Scientist: How does a small helical binder grip a surface where exposed aromatic and aliphatic side chains lie among many acidic ones? The target is the cyanophage baseplate Pam3 plug gp18 domain-containing protein.

Target sequence: MRIEIDKNKIPYVFTFKSGSEIYLLRIKHFKTNDRIYVDIMDEDGEILLENEKLICGRPLGWFMLEDDNKNINNDFLNCYIVPLAQDNKEIPVTFENFCETVFLEYFEIEEDEEDVE

Starting 69-residue minibinder: SDARERREFDKHMRRLTRIAERLAPDDPETLAESRRLRRLRVAAFNNKDPDALHKAMLQTFFLLLKASQ

Structure prediction before any mutation:
């Protein structure tokens, strides 16, 4: 699924819904290095992730997605949020390509079948 | 640490390939790509190669995107 972002509004905050959870995403552009950064907050505005640089193929806060040996971290995202370029290219996410050829995609994390094994 | 990071990569990539296979179970291209990515992941993990791990993760998310369309 694609997260709808208006790059002409950056920097801005919007509501992102994944399953029954509501998050706030703040999209930022740092002009000094021409990179896109994201903050993630819960629906109460508490910071879950701050200043995460968008890197193609790298989920936002990926090391926080699980907090014990095998379980989903219920105090963080219930989905992978990942920048993906068209044609599977490994390129820097810049203001020019963001929302043009590089899009922020999300994939809901299902119940953890790895715990069954 | 680097070892912890590699283990988390491995876990996430295994989950993602299973999801892609479930979304497109009768697509031989998806199944073939899933097998190739599993081999790449295992090789990158055993060689402790962070660039190869990153490339494998990127390609795995792209597989998942295609399988979900």
């Amino acid at each position: 699924m694609r997260i709808e972002i208006d790059k002409n509004k950056i920097p801005y905050v919007f509501t992102f819904k994944s399953g029954s959870e509501i998050y706030l995403l703040r999209i930022k552009h740092f002009k000094t290095n021409d990179r896109i950064y994201v903050d993630i907050m819960d629906e109460d505005g508490e910071i879950l992730l701050e200043n995460e640089k968008l890197i193609c193929g790298r989920p936002l806060g990926w090391f926080m997605l699980e907090d014990d040996n095998k379980n989903i971290n219920n105090d963080f995202l219930n989905c992978y949020i990942v920048p993906l370029a068209q044609d599977n290219k490994e390129i820097p996410v810049t203001f020019e390509n963001f929302c043009e050829t590089v899009f922020l995609e999300y994939f809901e994390i299902e119940e953890d079948e790895e715990d069954v094994e | 640490s680097d070892a912890r990071e590699r283990r988390e990569f491995d876990k996430h990539m295994r989950r993602l390939t299973r999801i892609a296979e479930r979304l497109a179970p009768d697509d031989p291209e998806t199944l073939a790509e899933s097998r190739r990515l599993r081999r790449l992941r295992v090789a990158a993990f055993n060689n402790k190669d962070p660039d190869a791990l990153h490339k494998a993760m990127l390609q795995t998310f792209f597989l998942l995107l295609k399988a979900s369309q």

Colleague: It must cover nonpolar surface without cutting charges off from water or a partner. Every structure and outcome here is predicted, and none is measured.

Scientist: How does L58Q, in helix 3, affect complex formation?

Colleague: It is predicted to leave it about the same. Like leucine, Gln58 rests against target Cys56, Gly57 and Glu90. It adds hydrogen bonds to target Asn88 and Lys89, but binder His54 loses Glu90, perhaps cancelling the gain. The start remains the working design.

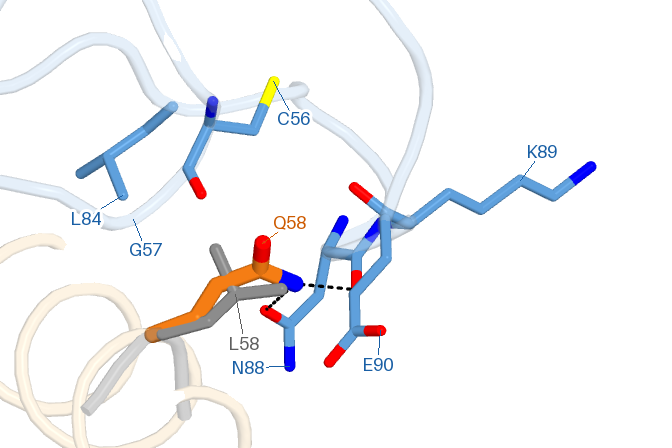
L58Q near target Cys56, Asn88 and Glu90, with the old side chain gray, the new one orange and target residues blue. Throughout, dashed lines are the polar contacts of just the one model drawn; the description keeps to bonds found in a majority of the models.

Scientist: Would E5F, in helix 1, outcompete the working design?

Colleague: Plausibly not; they look evenly matched in the predictions. Phe5 keeps glutamate's contact with target Trp62 and also reaches target Phe63, with no evident benefit.

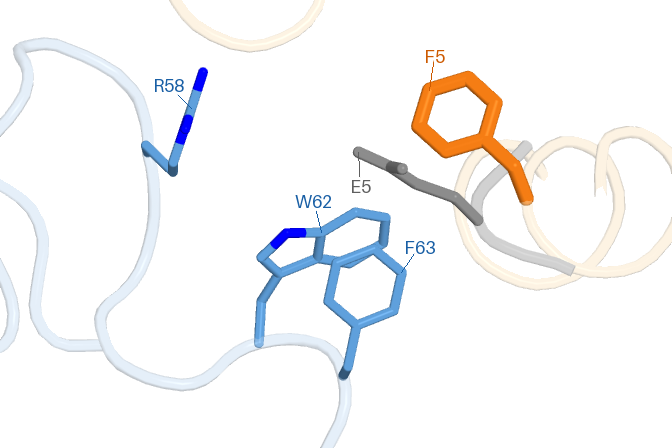
E5F beside target Trp62 and Phe63.

Scientist: Does E8I/L64W make a better or a worse binder?

Colleague: Neither; predicted binding stays comparable. Ile8, in helix 1, removes a negative charge near target Glu66, and Trp64, in helix 3, touches target Tyr80 as well as Phe107. However, binder Arg22 loses its salt bridge to target Glu113.

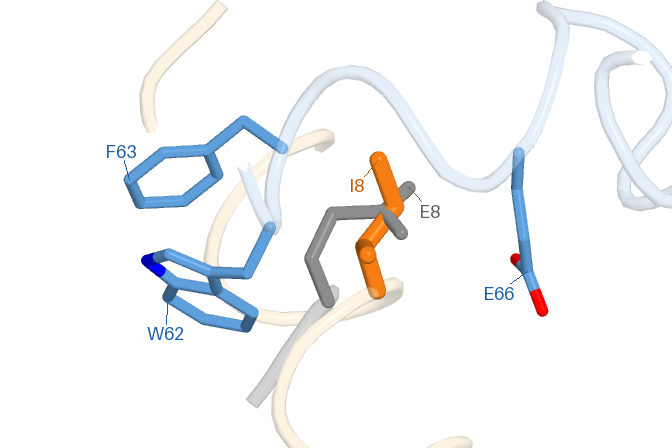
E8I beside target Trp62, Phe63 and Glu66.

Scientist: What's the binding outcome of E8N/R15N, both in helix 1?

Colleague: A predicted improvement, and this becomes the working design. Asn8 hydrogen-bonds to target Glu66, replacing a like-charge pairing. Asn15 gives up arginine's links to target Glu66 and Tyr80. The new hydrogen bond may help, but neither change is isolated.

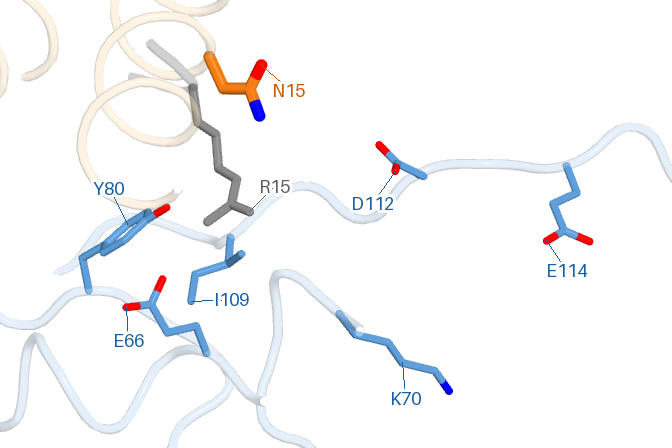
R15N with target Glu66 and Tyr80.

Scientist: Sort F61M, in helix 3: stronger binder, weaker binder or no change.

Colleague: Weaker, as modelled. Binder Phe61 nestles among target Pro59, Tyr80, Val82, Leu84 and Phe107. Methionine loses both aromatic partners, suggesting that a broad ring fills this hydrophobic patch better than a flexible chain.

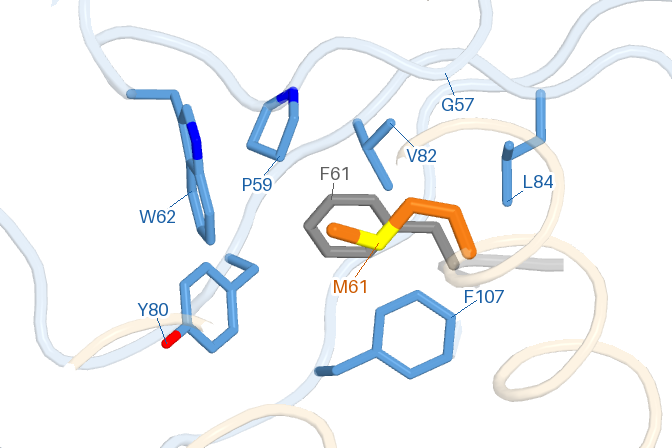
F61M among target Pro59, Tyr80, Val82, Leu84 and Phe107.

Scientist: What does L16M/F61N do to complex formation?

Colleague: It is predicted to be strongly disfavoured. No reliable bound arrangement emerges, so the new contacts are unknown. Putting a small amide in place of Phe61 is a plausible cause, though helix 1's Leu16, which lies against target Tyr80, changes too.

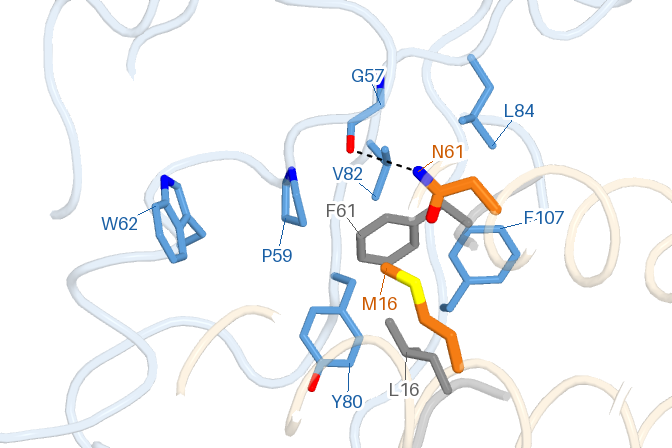
L16M/F61N with target Pro59, Tyr80 and Phe107.

Scientist: Would K11R/H12N, in helix 1, outcompete the working design?

Colleague: No, it is expected to lose. Arg11 only grazes target Ile72, where lysine has no lasting partner. Asn12 still touches target Tyr80 but lacks histidine's hydrogen bond to it and its contact with target Trp62, which may explain the decline.

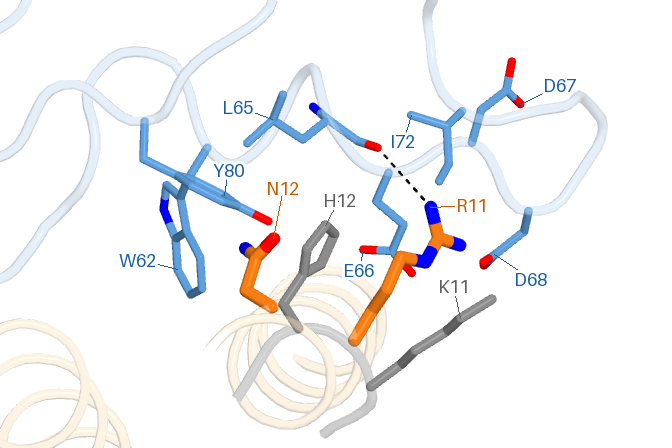
K11R/H12N near target Trp62, Ile72 and Tyr80.

Scientist: Is the binder better or worse with H12Y alone?

Colleague: Worse, by prediction. Tyr12 contacts target Trp62, Leu65 and Tyr80 and hydrogen-bonds to the Trp62 backbone. Both replacements for His12 lose the hydrogen bond to Tyr80, so that bond may matter more than added bulk.

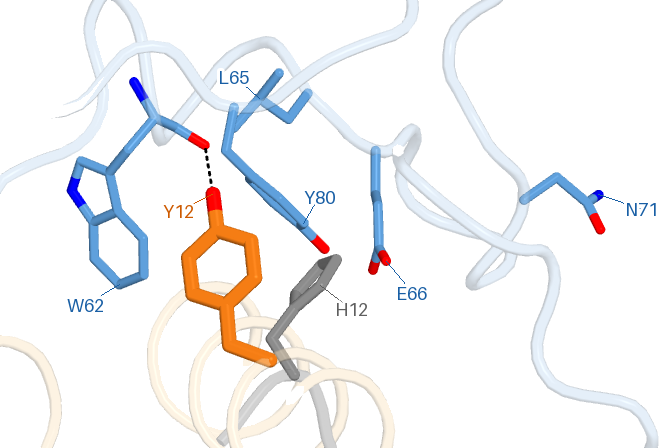
H12Y beside target Trp62, Leu65 and Tyr80.

Scientist: What happens to binding with F62Y/L64A, in helix 3?

Colleague: No meaningful shift is predicted. Tyr62 keeps target Asn88 while losing Gln86 and Asp87, and Ala64 still reaches target Phe107. Neither original side chain seems essential.

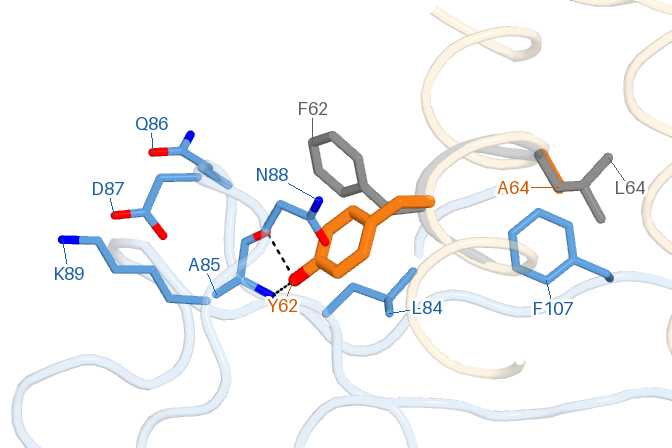
F62Y/L64A near target Gln86, Asp87, Asn88 and Phe107.

Scientist: Where does N15H belong: stronger, weaker or unchanged?

Colleague: Stronger in the predictions, so it joins the working design. Asn15 has no stable partner, whereas His15 lies against target Glu110 and hydrogen-bonds to its backbone. The larger polar ring apparently spans a gap that asparagine cannot.

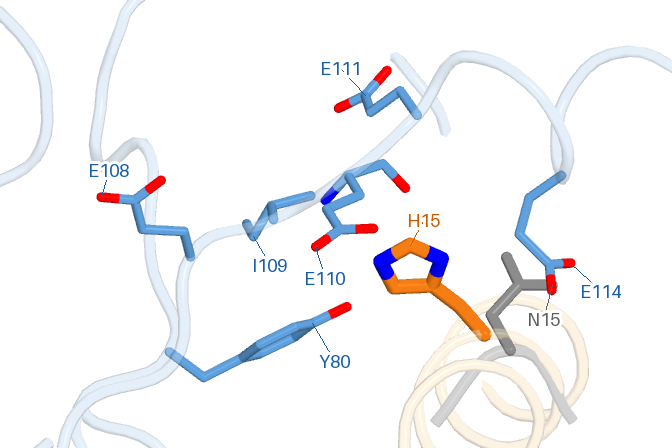
N15H near target Tyr80, Ile109 and Glu110.

Scientist: Predict the effect of R14K/I19K/L58Q on complex formation.

Colleague: It is predicted to be disfavoured. In helix 1, position 14 stays unengaged, while Lys19 swaps isoleucine's packing against target Glu110 for a salt bridge. Gln58 again bonds to the target backbone. Binder His15 loses its hydrogen bond to Glu110, so the new polar contacts may come at an existing one's expense.

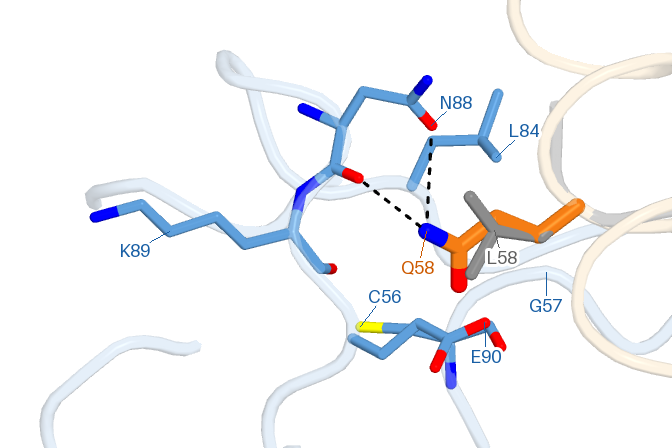
L58Q with target Cys56, Asn88, Lys89 and Glu90.

Scientist: Would R14G/L16F/Q59E outcompete the working design?

Colleague: No, it is predicted to lose by a wide margin. Phe16 reaches target Phe107 as well as Tyr80, but the binder shifts and its His12 leaves target Trp62. Gly14 makes no lasting contact, and Glu59, in helix 3, only brushes target Asn88, as glutamine does. Crowding at 16, a helix loosened by glycine or extra negative charge could each contribute.

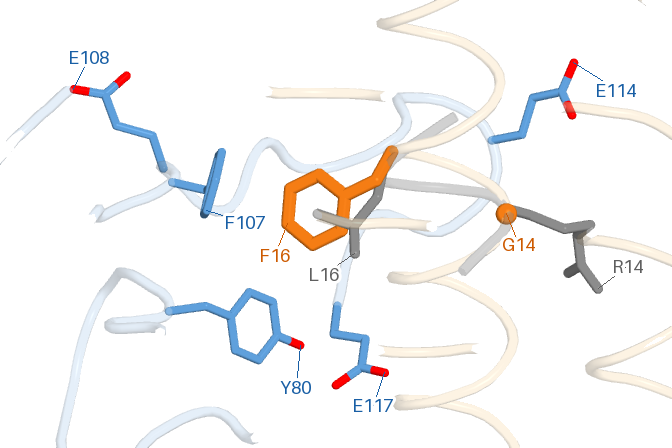
R14G/L16F with target Tyr80, Phe107 and Glu114.

Scientist: Does E5K/N8E/F62N give a better or a worse binder?

Colleague: A far better one, as computed, and it becomes the working design. The binder resettles: positions 5 and 8 leave target Glu66, and Lys5, Glu8 and Asn62 hydrogen-bond to the backbones of target Asp68, Ile72 and Asn88, respectively. Binder Lys11 gains a salt bridge to target Asp75, and His15 moves from target Glu110 to Ile109. Lysine plausibly suits the acidic loop, but the credit belongs to the combination.

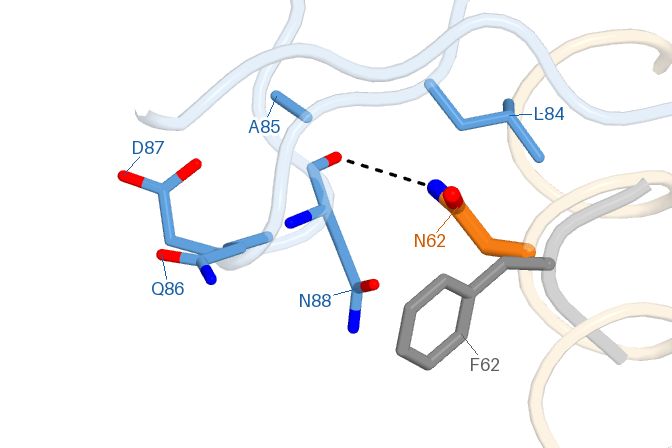
F62N beside target Gln86, Asp87 and Asn88.

Scientist: What's the binding outcome of R4D/L16Y/R22N, all in helix 1?

Colleague: A large predicted reduction. Asn22 forfeits arginine's salt bridge to target Glu110, and Asp4 loses a glancing contact with target Asn71. Tyr16 adds backbone hydrogen bonds to target Phe107 and Glu108, but the binder moves and Lys11 loses target Asp75. Reduced positive charge and bulk at 16 are both suspects.

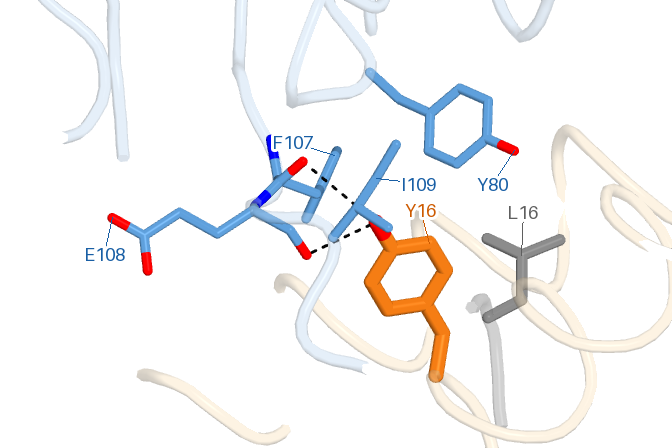
L16Y beside target Tyr80, Phe107 and Glu108.

Scientist: Classify F45E/F61L/L64M as stronger, weaker or unchanged.

Colleague: Much weaker, by prediction. In helix 2, Glu45 loses phenylalanine's contacts with target Phe63 and Leu65. With the binder displaced, Leu61 retains only target Leu84, and Met64 leaves target Phe107. Uncovering two hydrophobic patches at once is the likely cost.

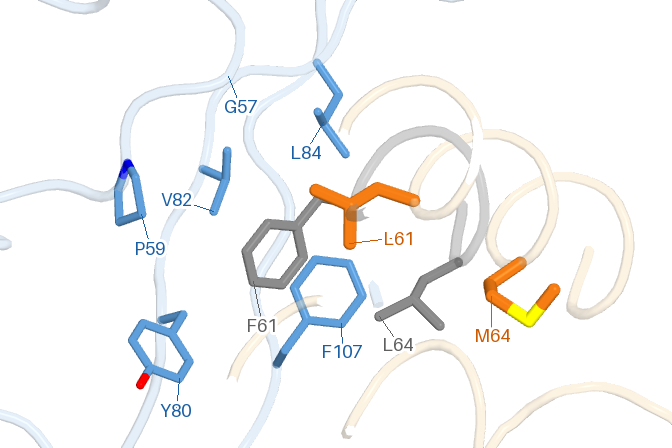
F61L/L64M with target Tyr80, Leu84 and Phe107.

Scientist: How does complex formation respond to E8Q/F45Y?

Colleague: It is predicted to be strongly disfavoured. Gln8 trades target Ile72 for Phe63 and Glu66, Tyr45 disengages, and the shifted binder loses its Lys11 salt bridge. A hydroxyl may fit poorly on the nonpolar patch that Phe45 covers, although either change could drive the movement.

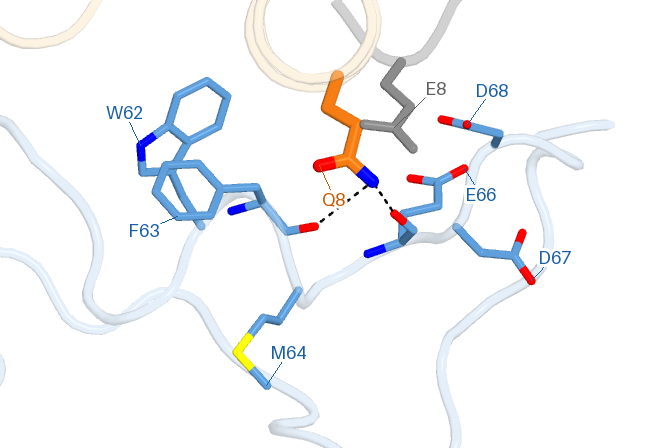
E8Q near target Phe63 and Glu66, with the old binder laid onto the new pose.

Scientist: Would L16S/N62I outcompete the working design?

Colleague: Plausibly not; predicted binding is about equal, so the working design stands. Ser16 only skims target Tyr80, and Ile62 keeps contact with target Asn88 without the hydrogen bond. Neither leucine's packing nor that bond appears indispensable.

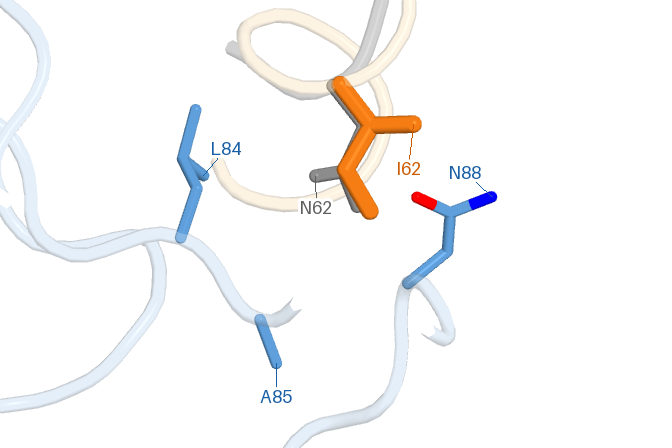
N62I near target Leu84, Ala85 and Asn88.

Scientist: Which design is best overall?

Colleague: The one carrying E5K/R15H/F62N, with position 8 back to glutamate. It is predicted to bind far better than the start.

Final sequence: SDARKRREFDKHMRHLTRIAERLAPDDPETLAESRRLRRLRVAAFNNKDPDALHKAMLQTFNLLLKASQ

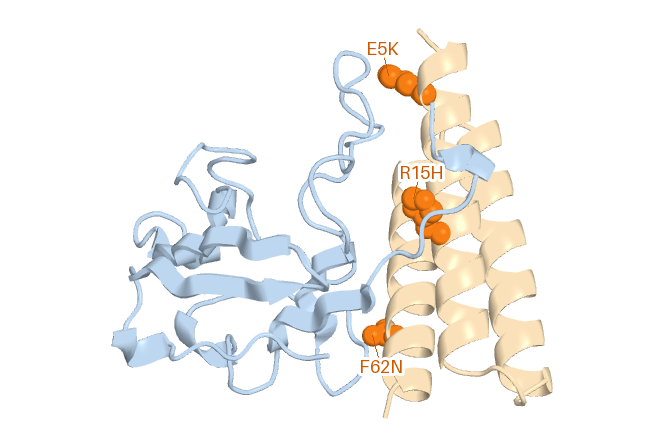
The final complex, with the target pale blue, the binder pale orange and side chains that differ from the start as orange spheres.

Scientist: What does this target want from a binder?

Colleague: The predictions favour a hydrophobic centre with a largely positive rim. Single changes best support three binder residues: Phe61 in the patch between target Pro59 and Phe107, His12 hydrogen-bonded to target Tyr80, and histidine over asparagine at 15. Binder Met57, Leu58 and Leu65 extend the nonpolar surface, and Phe45 covers target Phe63 and Leu65, though it is only ever changed in combinations.

Along binder helix 1, Lys5 and Glu8 bond to loop backbone, while Arg7, Lys11, Arg14, Arg18 and Arg22 pair with target carboxylates. Binder positions 62 and 64 look tolerant.

The predictions argue against replacing the binder's Phe61 or His12 and, less certainly, against enlarging Leu16, making position 45 more polar or stripping positive charge from the rim. Extra contacts alone are a poor guide, since several variants gain them and still lose predicted binding.